User: The target is a cupin domain-containing protein from Chloroflexota: MTPILYPNWKEKVVFSAAGPQPQTLVETDKFKAVLVGLEAGQKIPQHPAPIAVYHFLEGTGWMIVNGERFAVAPGVTVVAPHGAKRGVEAETRIAFLGVHGSSGQ

The starting binder is a nanobody: QVQLQESGGGLVQPGGSLRLSCAASGSTSSIVLMGWYRQAPGKQRELVAAIDAGGLIAYADSVKGRFTISRDNAKNTVYLQMNSLKPEDTAVYYCTARVLSESKRYWGQGTQVTVSS

How does it sit?

Expert: Numbering runs sequentially along each chain. In CDR1, Val32 touches target Thr60 and Ala73, while Leu33 meets Thr60 and Glu91. In CDR2, Asp52 hydrogen-bonds to target Thr60 and Thr92, and Leu56 rests against Glu58, Thr92 and Arg93. In CDR3, Leu100 covers target Ala71, Val72 and Val76, while Arg98 and Arg105 form salt bridges with target Glu91.

All structures and outcomes here are predictions, so real binding may differ. Each variant is compared with the reference, the best design so far.

User: What does binder Glu102 to Thr do?

Expert: Predicted binding stays about level. This CDR3 glutamate only grazes target Ala71, and threonine makes no lasting contact, so little seems at stake. Glu102 stays.

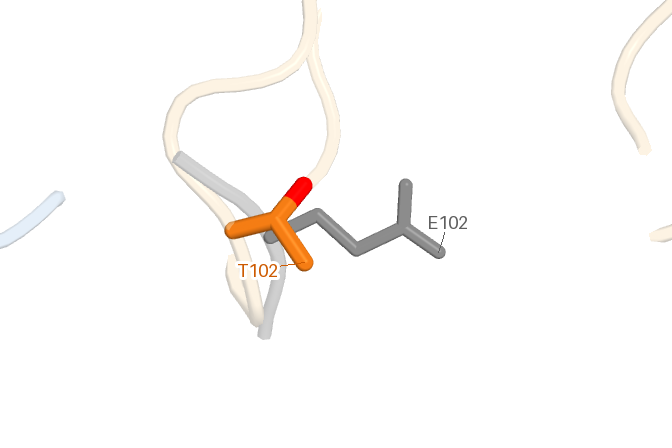
Glu102 to Thr is shown, old side chain gray and new orange, with no target residue (otherwise blue) near enough to draw. Each close-up shows one of several predicted models, with close polar atoms joined by dashes; the text follows the consensus of the predictions, so the two can differ.

User: And Leu56 to Glu with Arg98 to Gln?

Expert: The pair is predicted to diminish binding sharply, with no reliable placement. Glutamate may repel target Glu58, and glutamine cannot keep the salt bridge to target Glu91, but their effects are not separated.

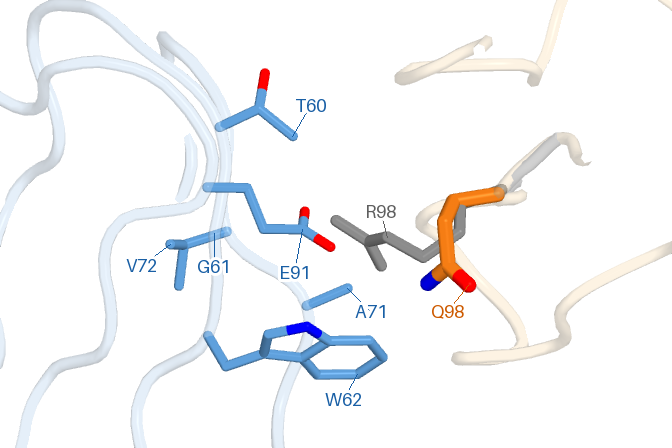
Arg98 to Gln is overlaid on the reference pose near target Gly61, Trp62 and Glu91.

User: What about Leu33 to Ile?

Expert: It is predicted to boost binding and becomes the reference. Both side chains touch target Thr60 and Glu91, so the contacts do not explain the gain.

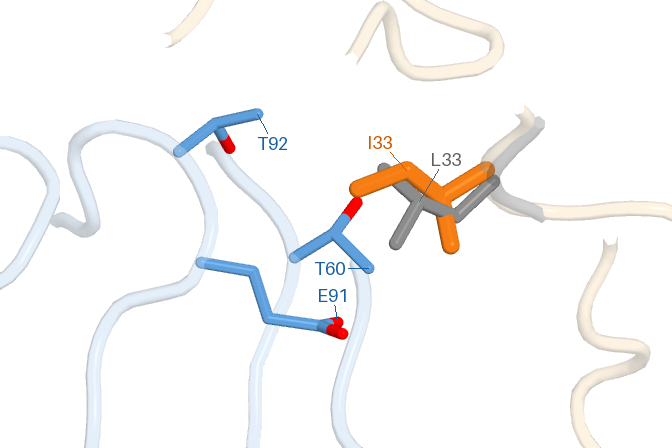
Leu33 to Ile appears beside target Thr60, Glu91 and Thr92.

User: How does Arg98 to Ile fare?

Expert: A large boost in binding is predicted, and the edit is kept. Isoleucine gives up the salt bridge but lies against target Trp62 and Glu91, suggesting that a compact hydrophobic group suits the spot beside the aromatic ring. Binder Ser103 gains contact with target Phe70 and a hydrogen bond to Ala71's backbone. Binder Val32 regains target Ala73, while binder Ile33 loses target Glu91.

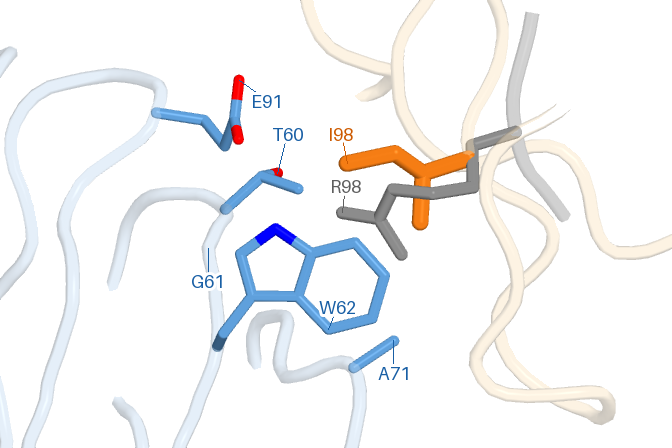
Arg98 to Ile is drawn with target Thr60, Trp62 and Glu91.

User: Ser103 to Asn?

Expert: Expected binding hardly moves. Asparagine keeps serine's contacts and adds a hydrogen bond to target Arg69's backbone, perhaps offset by binder Leu100 losing target Val72. Ser103 remains.

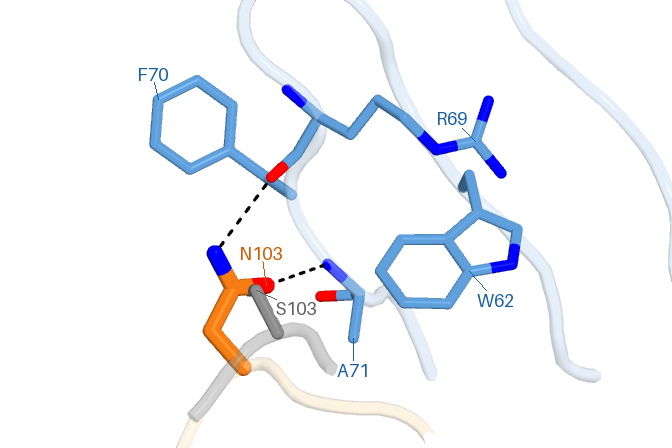
Ser103 to Asn appears near target Arg69, Phe70 and Ala71.

User: What happens with Asp52 to Glu and Leu100 to Phe?

Expert: Predicted binding is greatly diminished, and the binder's position becomes uncertain. The longer acid may miss the hydrogen bonds to target Thr60 and Thr92, or the ring may crowd the patch leucine covers.

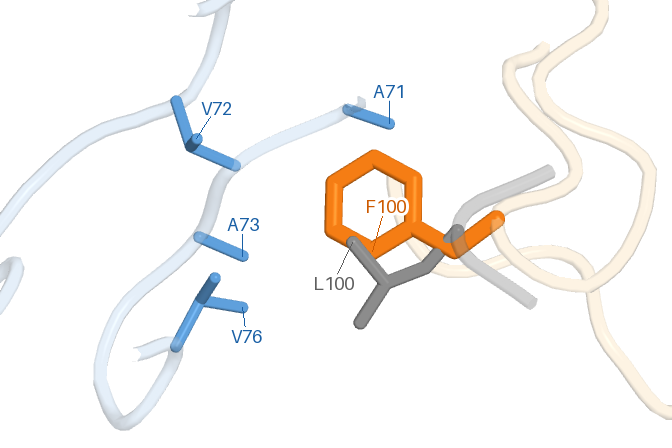
Leu100 to Phe faces target Ala71, Val72, Ala73 and Val76.

User: Val32 to Ser plus Arg105 to Lys?

Expert: This variant is predicted to diminish binding severely, leaving no dependable pose. Serine offers target Thr60 and Ala73 less nonpolar surface, and lysine, though positive, may not reproduce arginine's pairing with target Glu91. Either could be responsible.

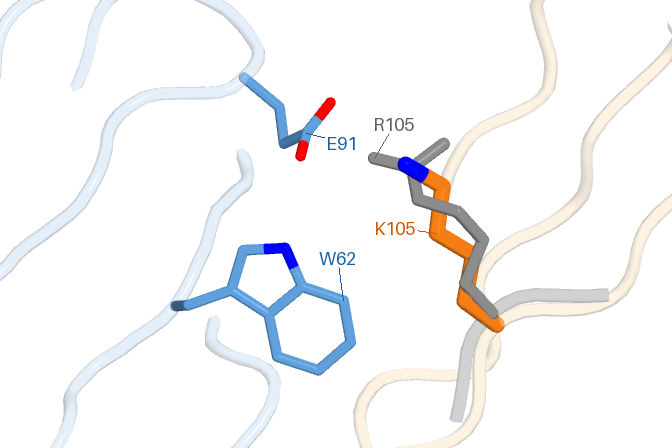
Arg105 to Lys is laid onto the reference pose beside target Trp62 and Glu91.

User: And Val32 to Leu with Ile98 to Val?

Expert: Together they are expected to diminish binding greatly, and placement is unclear. Leucine may be too bulky against target Thr60 and Ala73, or valine too short to fill the space by target Trp62.

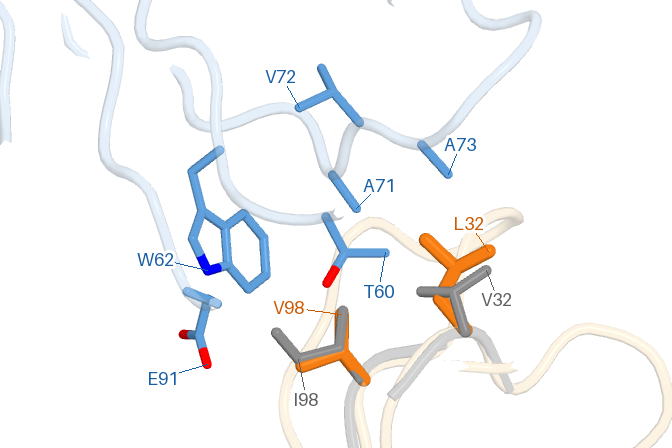
Val32 to Leu and Ile98 to Val appear with target Thr60, Trp62, Ala73 and Glu91.

User: What does Arg105 to His do?

Expert: This edit alone is predicted to diminish binding steeply, with no trustworthy pose. Histidine is shorter and mostly neutral, so the salt bridge to target Glu91 probably matters.

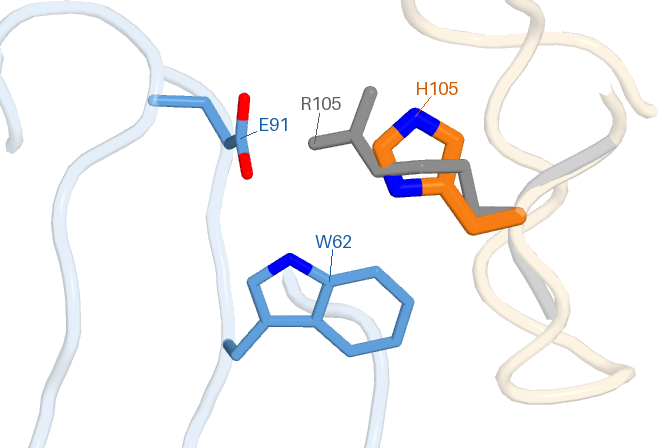
Arg105 to His is superimposed on the reference pose near target Trp62 and Glu91.

User: Leu56 to Ser?

Expert: Binding is predicted to stay much the same. Serine still touches target Thr92 but loses Glu58, suggesting that contact is dispensable. The reference keeps Leu56.

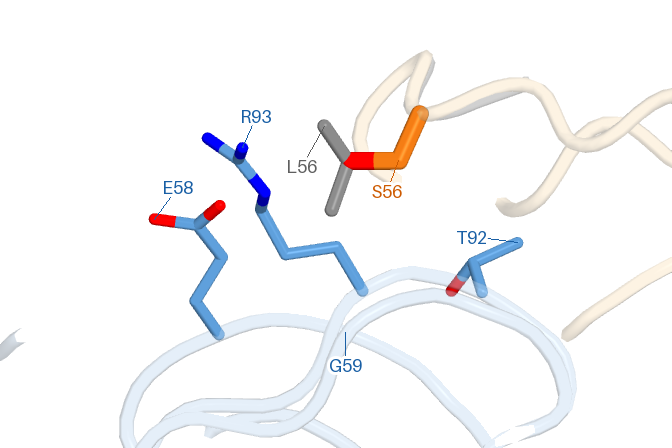
Leu56 to Ser sits beside target Glu58, Thr92 and Arg93.

User: How about Leu100 to His?

Expert: It greatly diminishes modelled binding. Histidine retains target Ala71 and Val76 but loses Val72 and Ala73. A flat, polar ring probably matches this nonpolar patch poorly.

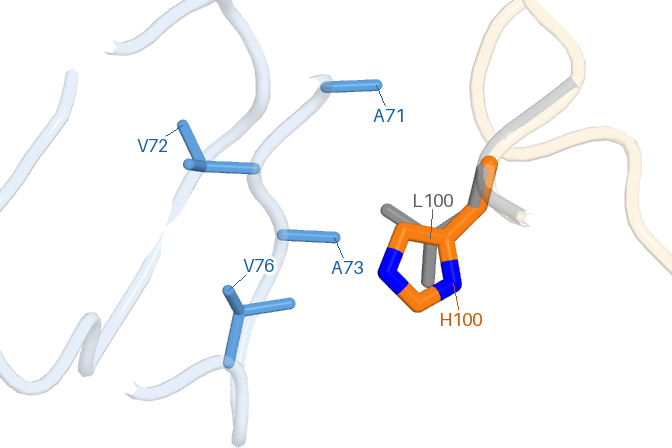
Leu100 to His is shown against target Ala71, Val72, Ala73 and Val76.

User: What of Ile33 to Leu with Met34 to Arg?

Expert: The pair is predicted to boost binding, and both edits enter the reference. Leucine keeps target Thr60 and recovers Glu91, while neither side chain at binder position 34 steadily touches the target. Since isoleucine does better in the earlier Arg98 background, the preference at 33 may depend on context, or Arg34 may help indirectly. Neither edit can be credited alone.

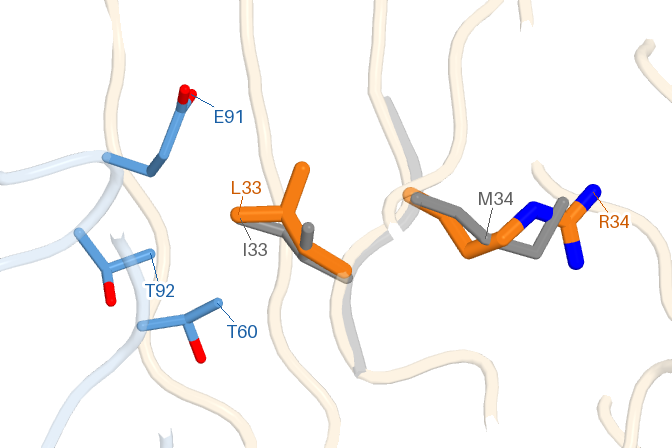
Ile33 to Leu and Met34 to Arg are drawn with target Thr60, Glu91 and Thr92.

User: Asp52 to Val and Leu100 to Tyr?

Expert: Much diminished binding is expected, without a credible placement. Valine's side chain cannot hydrogen-bond to target Thr60 and Thr92, and tyrosine may be too large for leucine's patch. Their shares are unknown.

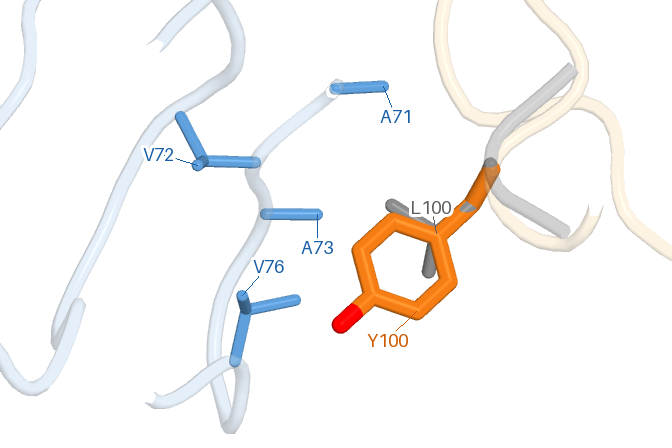
Leu100 to Tyr is overlaid on the reference pose by target Ala71, Val72, Ala73 and Val76.

User: And Ser103 to Arg with Arg105 to Met?

Expert: These are predicted to diminish binding heavily, leaving the pose unresolved. Binder Arg105 now touches target Trp62 as well as pairing with Glu91, and methionine lacks its charge. Arginine at 103 might also crowd target Phe70.

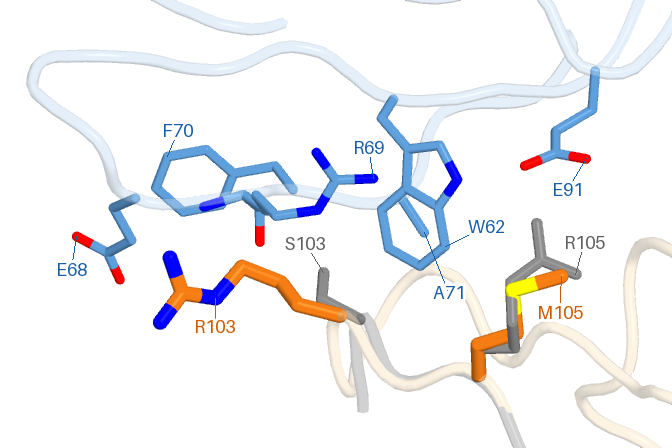
Ser103 to Arg and Arg105 to Met are placed on the reference pose near target Trp62, Phe70 and Glu91.

User: What about Val32 to Ser with Leu100 to Gly?

Expert: The prediction is for greatly diminished binding and no settled arrangement. Both edits remove nonpolar surface that meets target Ala73 and its neighbours, a plausible cause.

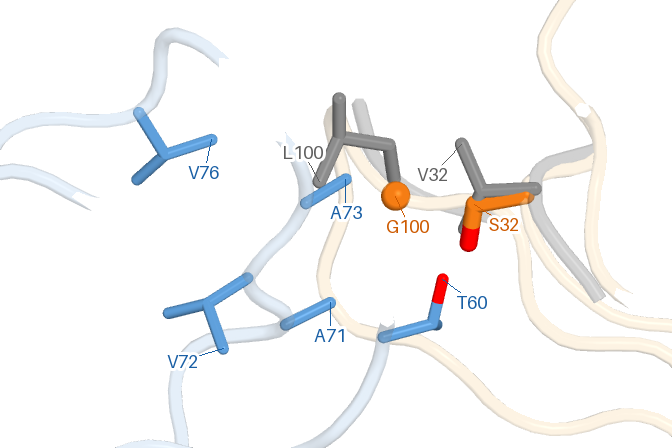
Val32 to Ser and Leu100 to Gly are overlaid on the reference pose near target Thr60, Ala73 and Val76.

User: Ser103 to Gly?

Expert: It is predicted to diminish binding. Contact with target Phe70 and the hydrogen bond to Ala71's backbone disappear, and glycine merely brushes target Trp62 and Ala71. Added loop flexibility may also contribute.

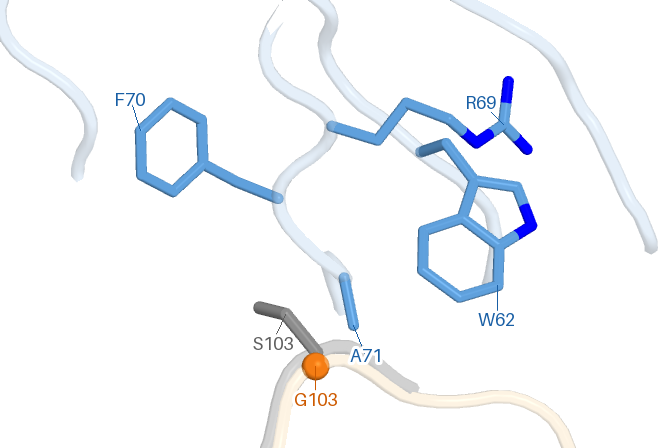
Ser103 to Gly appears with target Trp62, Phe70 and Ala71.

User: Which design is best overall?

Expert: It is the current reference: QVQLQESGGGLVQPGGSLRLSCAASGSTSSIVLRGWYRQAPGKQRELVAAIDAGGLIAYADSVKGRFTISRDNAKNTVYLQMNSLKPEDTAVYYCTAIVLSESKRYWGQGTQVTVSS

It carries Met34 to Arg and Arg98 to Ile, with position 33 back to leucine. Its predicted binding is far better than the start's, and its confidently modelled interface includes a hydrogen bond from framework Tyr37 to target Glu91.

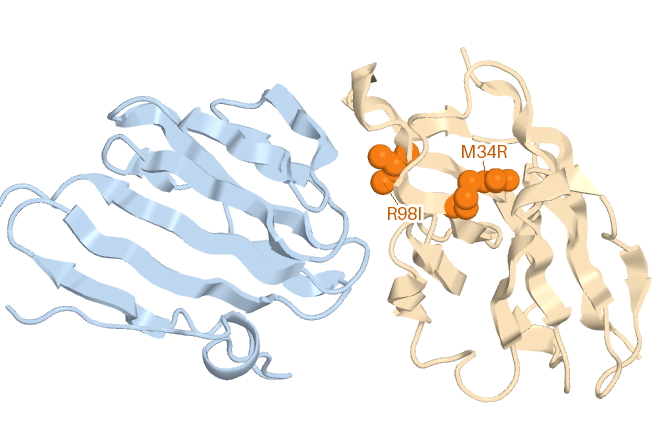
The whole complex shows the target in pale blue, the binder in pale orange, and side chains differing from the start as orange spheres.

User: What does this target want from a binder?

Expert: The predictions favor aliphatic side chains of fitting size: Ile98 against target Trp62, Leu100 across target Ala71, Val72, Ala73 and Val76, and probably Val32 and Leu33 beside target Thr60. They also favor polar anchors: Arg105 paired with target Glu91, serine or asparagine at 103 bonding to the target backbone, and probably Asp52 bonding to target Thr60 and Thr92. Evidence for binder positions 32, 34 and 52 comes only from paired edits.

Binder position 102 tolerates threonine, and 56 tolerates serine. The predictions argue against histidine at 100 or 105 and glycine at 103. Less directly, they discourage large aromatics or glycine at 100 and an acid at 56, facing target Glu58.